Scientist: The target is a HigA family addiction module antidote protein from Paracoccaceae: MLQTLNSPTITEALDPVHPGEVLAEEFLAPKGLSAAALARHIGVPANRVSEIVAGRRAITGDTALRLAAAFGTSAEFWMGLQMRWELAVAARRGVGEVGPL

The starting design is a 94-residue minibinder: SLSSKELRERIIENLKEFLEAGNVHAKDFLKNWLRNKGIEVEGEDEEEIIEEIVKFLEKLTLEELKDFGKRFVKARQYFYSNGDMQKLYDLVNQ

Modelled complex:
Amino acid sequence: MLQTLNSPTITEALDPVHPGEVLAEEFLAPKGLSAAALARHIGVPANRVSEIVAGRRAITGDTALRLAAAFGTSAEFWMGLQMRWELAVAARRGVGEVGPL
Amino acid sequence: SLSSKELRERIIENLKEFLEAGNVHAKDFLKNWLRNKGIEVEGEDEEEIIEEIVKFLEKLTLEELKDFGKRFVKARQYFYSNGDMQKLYDLVNQ
């Protein structure tokens, strides 16, 4: 039990963030834009965006390109968020002992 | 105690560090944030991004600066870009 500080460290205090949360909080909410309206604008089924926002669906390359066009980001912005989410989840679950070759 | 000047200066330092890391996520995220405030920064001009955010921060009350700082710490966490964030994290959470 390590209780030597009054404040937690940043890493210990924060959970990994699904890219759908970033989409919802930082892109949709400030514009008053629903998941359904975004889906219509980028030409994808409504459930694709709503499931991403809910944290149930990954952002694929196709979706990343469409989001980049809609919001003026790079596609790499979205794929990077997805990559970091997947690595964080996998790391928390653990992969056992895997030594270098 | 925490002052608006001290918090603003720490946020600006963190902003510069975030951008200097060469992280494409930092530029895209901050440009989107500025766009939501009605400010368009063209291309990849990091100095213009910094200047526009600094102008915005100078208008904020201490409470608004704390809120901005919390969102900024969270934004860096989205990208697992921890840098020298600990002081800012502590300031916005005291």

Where do they meet?

Colleague: The binder's second helix lies against target E26, F27 and F77, and its fourth faces the acidic E21, E25 and E26. The following loop and helix reach target R84 and the stretch around I10. Structures and outcomes here are all computed, with no experimental confirmation.

Scientist: Each variant builds on the best design so far, the baseline. Take H to M at position 25, N to W at 36 and Y to F at 78. H25 hydrogen-bonds to target E76's backbone, N36 to target E26's backbone and K31, and Y78 to E26. Which way does binding move?

Colleague: Downward, in the prediction, with no reliable placement on the target. All three edits remove hydrogen-bonding groups, which may explain it, but their effects can't be separated.

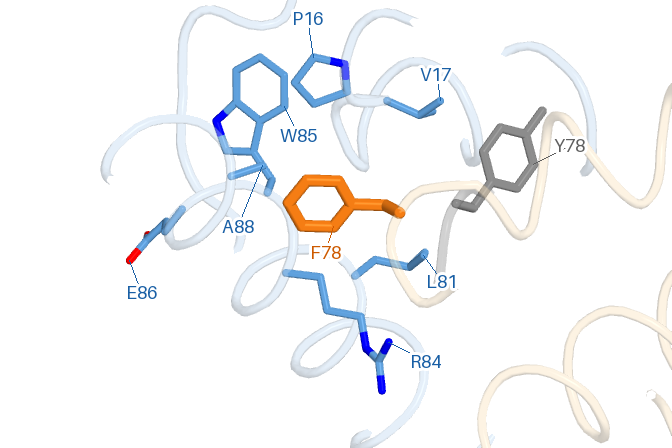
Y to F at 78 near target V17, L81 and R84, with the old side chain gray, the new orange and target residues blue. Throughout, dashed lines are the polar contacts of just the one model drawn; the text goes by what most predictions agree on, which may be fewer bonds.

Scientist: What is the impact of F to L at 29, Q to K at 77 and F to L at 79? F29 rests on target E26 and F77, Q77 on target I10 and L14, and F79 on target F77 and L81.

Colleague: Predicted binding strength is about unchanged, so the baseline stays. The binder shifts, and both leucines lose target F77. New hydrogen bonds, from binder W33 to target E26 and binder Y78 to target E25, may compensate.

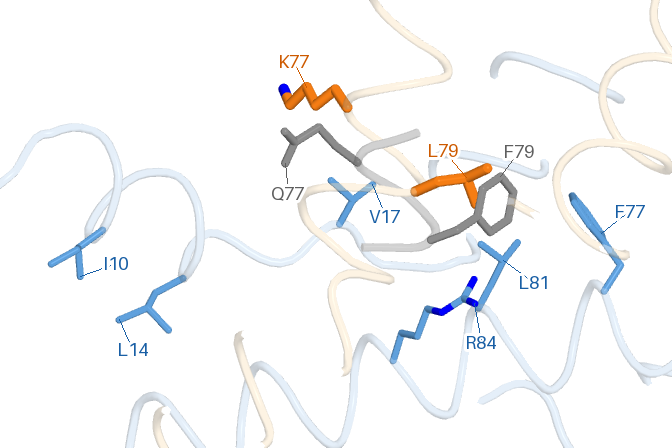
F to L at 79 and Q to K at 77, with target I10, L14, F77 and L81.

Scientist: Are R to K at 35 and Q to A at 77 a gain or a loss? R35 hydrogen-bonds to target F71's backbone, and Q77 lies against target I10 and L14.

Colleague: Seemingly a loss, and no dependable complex is predicted. The shorter lysine may miss that backbone, though the edits aren't tested apart.

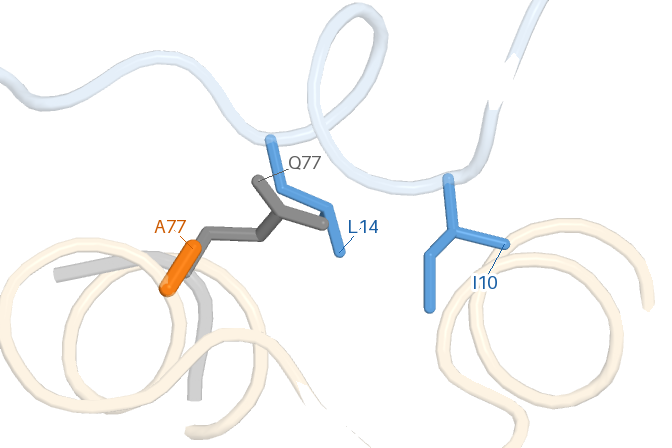
Q to A at 77, with target I10 and L14.

Scientist: Suppose we introduce R to L at 76, in the fourth helix, where arginine has no lasting target contact.

Colleague: Predicted binding improves, making this the baseline. L76 only grazes target F77, but the binder repositions. Its Y78 leaves target V17, V22 and E26 for R84, and its F79 settles against target G80. The benefit probably comes from that rearrangement.

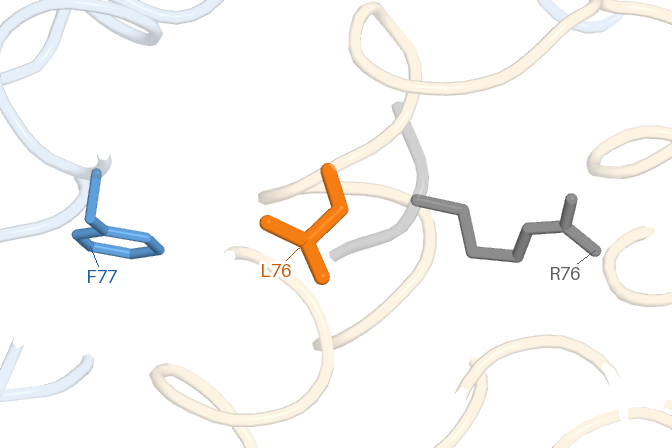
R to L at 76, with target F77.

Scientist: What's the likely effect of N to D at 32? This second-helix asparagine hydrogen-bonds to target E26's backbone and touches F27.

Colleague: A large predicted loss, with no trustworthy pose. Asparagine can donate a hydrogen bond to a backbone carbonyl. Aspartate cannot, and it brings negative charge near an acidic patch, so both changes plausibly hurt.

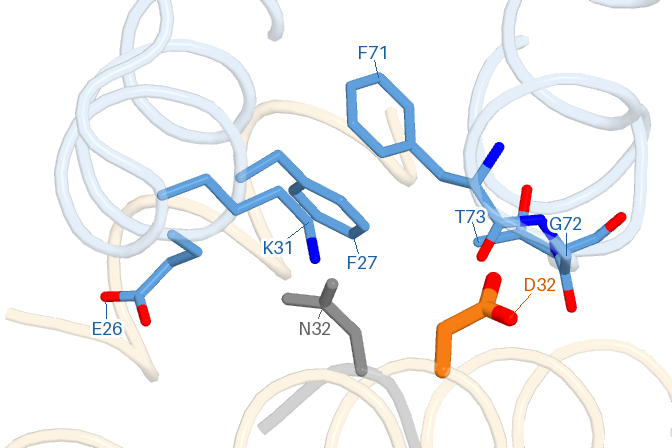
N to D at 32, overlaid on the earlier pose, with target E26, F27 and K31.

Scientist: True or false: H to Y at 25 with Q to A at 77 outperforms the baseline. H25 now touches just target F77, while Q77 touches target I10 and L14 and bonds to D15's backbone.

Colleague: True, as modelled, and both carry forward. Y25 spreads across target E76, F77 and G80. A77 makes little contact, but neighboring Y78 gains target T11, D15 and a hydrogen bond to L14's backbone. Either the larger ring or the room left by alanine could be responsible.

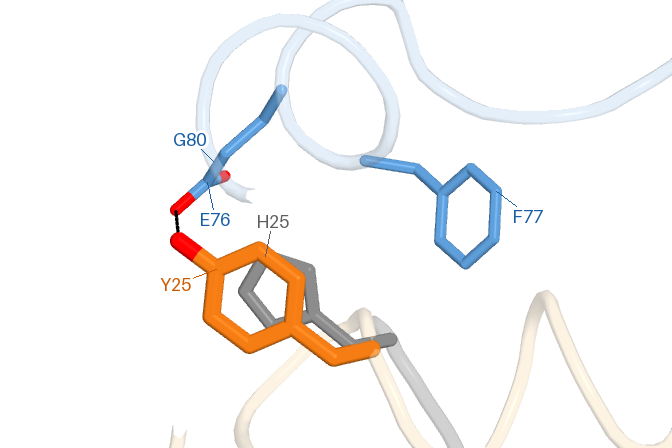
H to Y at 25, with target E76, F77 and G80.

Scientist: Which direction for R to N at 71 with L to A at 76? R71 forms a salt bridge with target E26, and L76 brushes target L81.

Colleague: Sharply downward in the prediction, which finds no convincing arrangement. Asparagine lacks arginine's reach and charge, a likely cost, though trimming the leucine may contribute.

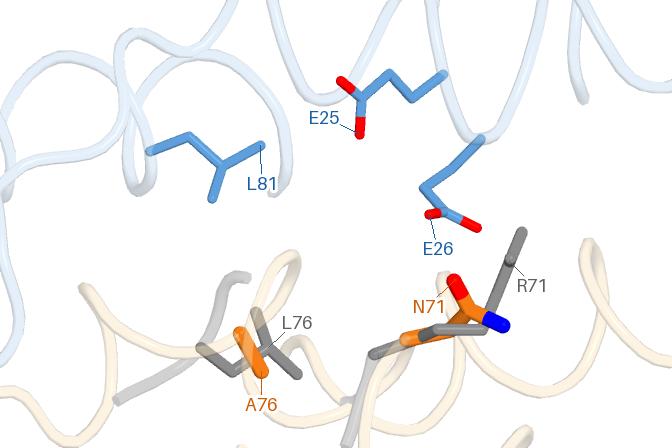
R to N at 71 and L to A at 76, with target E25, E26 and L81.

Scientist: And the impact of F to Y at 29 with R to D at 71? F29 sits against target E26 and F77, and R71 pairs with that same glutamate.

Colleague: Computed binding strength falls steeply, and the placement is uncertain. Aspartate would likely repel target E26, while the added hydroxyl may crowd the interface. Both variants lacking R71 fare badly, though neither isolates it.

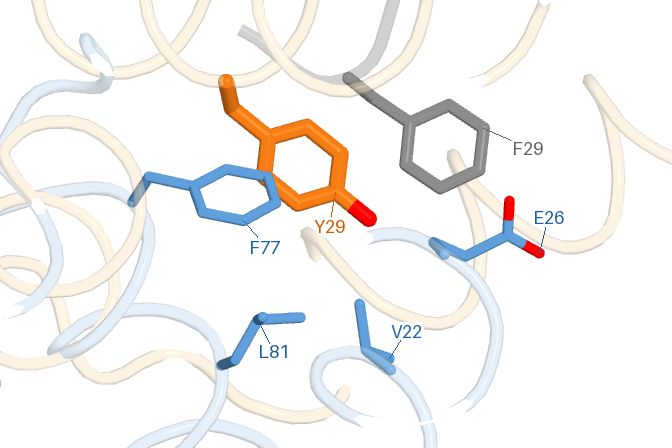
F to Y at 29, overlaid on the earlier pose, with target V22, E26, F77 and L81.

Scientist: Gain or loss for L to F at 15, V to P at 24 and E to P at 46? Only V24 has a steady contact, with target E76.

Colleague: A heavy predicted loss, without a credible pose. All three positions are helical, and proline lacks the backbone hydrogen that helices use, so the binder's fold may suffer.

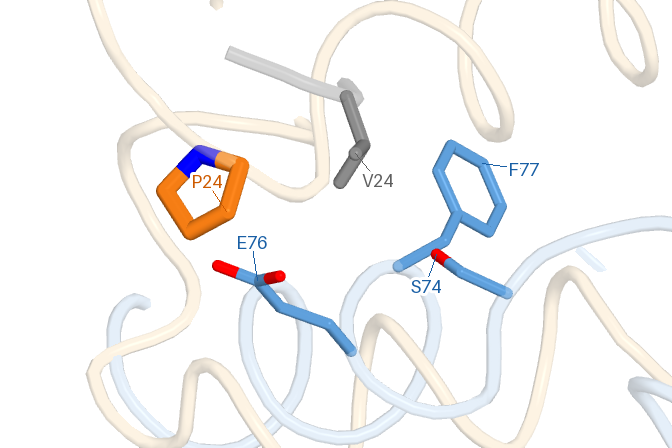
V to P at 24, overlaid on the earlier pose, with target S74, E76 and F77.

Scientist: Suppose we make V to L at 73, a fourth-helix residue that just brushes target L14.

Colleague: Binding is expected to weaken greatly. Leucine makes the same faint contact, while binder Y25 loses target G80 and binder Y78 loses target T11 and A88. Extra bulk may nudge the helix, but the local contacts don't explain so large a drop.

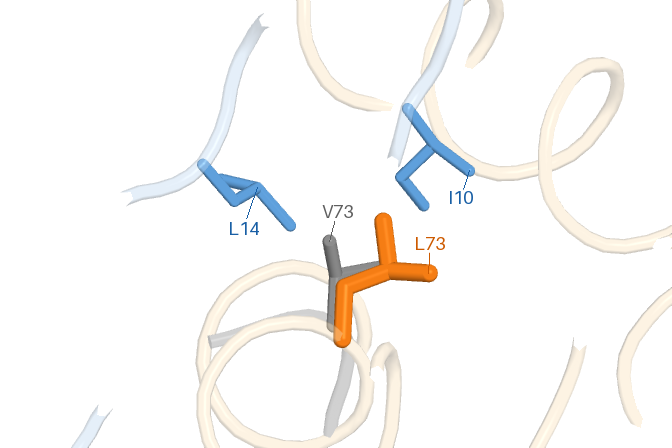
V to L at 73, with target I10 and L14.

Scientist: What's the likely effect of N to M at 32? In this baseline, N32 touches target F27 and hydrogen-bonds to E26's backbone and K31.

Colleague: Likely a large loss in predicted binding. Methionine lies against target F27 and F71 but makes neither hydrogen bond. Together with the aspartate result, that suggests this position needs a neutral amide's bonding.

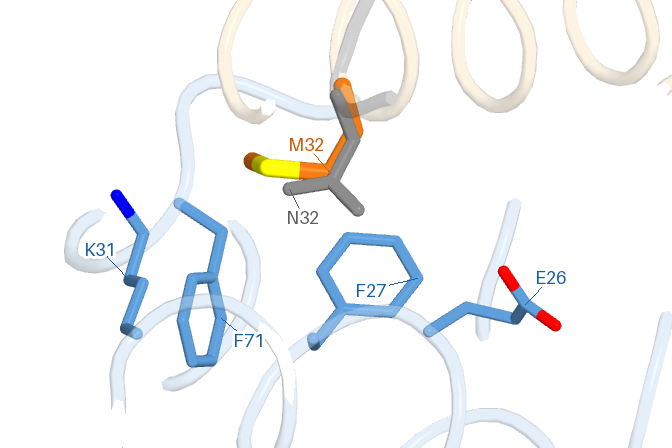
N to M at 32, with target E26, F27, K31 and F71.

Scientist: True or false: D to L at 28 with Y to M at 78 beats the baseline. D28 hydrogen-bonds to target S74's side chain and backbone. Y78 bonds to target R92 and the backbones of T11 and L14, and through its own backbone to R84.

Colleague: False, it is predicted to do far worse. L28 keeps only target F77, and M78 rests on target P16, V17, R84 and W85. The hydrogen bonds vanish at both positions, and nonpolar contact apparently can't replace them.

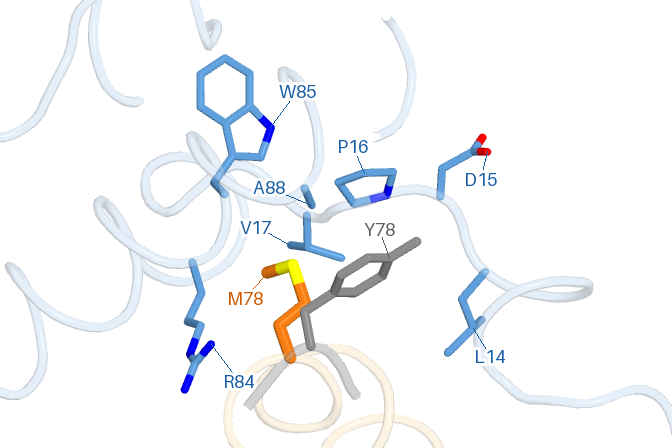
Y to M at 78, with target L14, P16, V17, R84 and W85.

Scientist: Which way with K to I at 74 and A to L at 75? K74 forms salt bridges with target E21 and E25, and A75 lightly contacts target V22 and L81.

Colleague: Modelled binding deteriorates badly, and no pose is dependable. Isoleucine can't pair with the glutamates, and leucine may not fit where alanine does. Either could account for it.

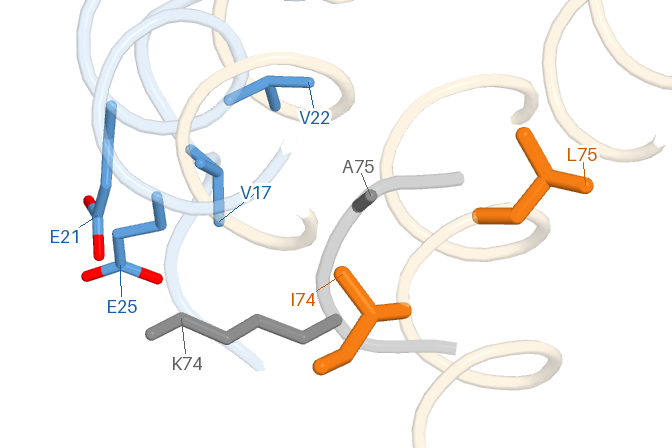
K to I at 74 and A to L at 75, overlaid on the earlier pose, with target V17, E21, V22 and E25.

Scientist: What impact do T to S at 61, F to L at 68 and N to E at 82 have? None of those residues steadily touches the target.

Colleague: Predicted binding strength increases, and this becomes the baseline. E82, in the fifth helix, skims target T9, I10 and T11, while S61 and L68 still make no lasting contact. That hardly explains the gain, and no single edit can be credited.

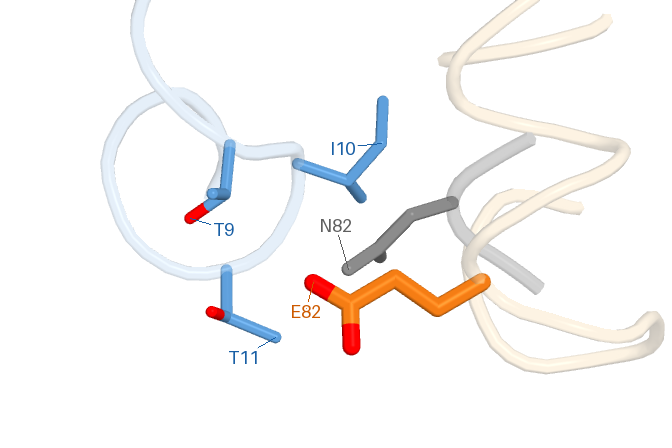
N to E at 82, with target T9, I10 and T11.

Scientist: Is Y to W at 25 a gain or a loss? The tyrosine covers target E76, F77 and G80.

Colleague: Seemingly a wash in the prediction, so tyrosine stays. Tryptophan covers the same residues, suggesting that either large ring suits this patch.

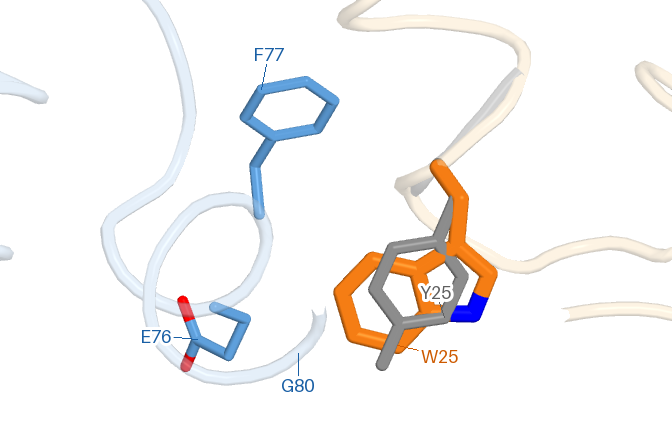
Y to W at 25, with target E76, F77 and G80.

Scientist: Suppose we make Y to H at both 78 and 89. Y78 touches target P16 and hydrogen-bonds with L14 and R84, while Y89 lies on target I10 and A13.

Colleague: Little change is predicted, and the baseline stands. H78 keeps both bonds, so a smaller polar ring seems adequate. H89 retains only target I10. Binder E82 gains hydrogen bonds to target T9 and T11, perhaps offsetting those contacts that binder Q86 loses with target P8 and T9.

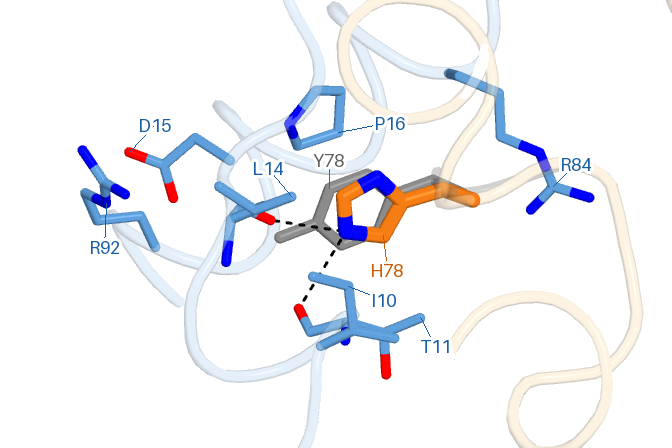
Y to H at 78, with target T11, L14, P16 and R84.

Scientist: Which design comes out best overall?

Colleague: The one carrying Y25, S61, L68, L76, A77 and E82. It has a confidently modelled interface and is predicted to bind far better than the start: SLSSKELRERIIENLKEFLEAGNVYAKDFLKNWLRNKGIEVEGEDEEEIIEEIVKFLEKLSLEELKDLGKRFVKALAYFYSEGDMQKLYDLVNQ

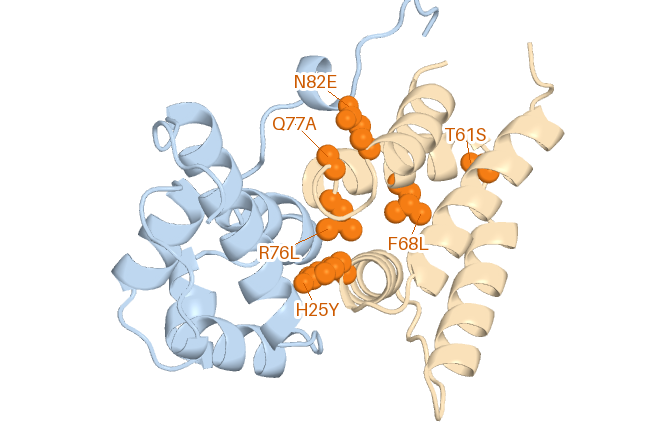
The final complex, with the target pale blue, the binder pale orange and side chains that differ from the start as orange spheres.

Scientist: So what does this target want from a binder?

Colleague: The predictions favor hydrogen bonding along the second helix, most clearly asparagine at 32 for target E26's backbone and K31. Binder D28, R35 and N36 also appear worth keeping, though they are only changed alongside other residues. Tyrosine or tryptophan suits position 25, over target F77.

They also favor positive side chains at 71 and 74 facing the target's glutamates, and a hydrogen-bonding ring at 78 beside target L14. Binder F79 covers target G80, L81 and R84, while M85, Q86 and Y89 hold the stretch around target I10.

Avoid acids at 32 or 71, nonpolar replacements for the hydrogen-bonding residues, helical prolines and added bulk at 73 or possibly 75. Positions with little direct contact still deserve attention, since leucine in place of arginine at 76 alone improves predicted binding.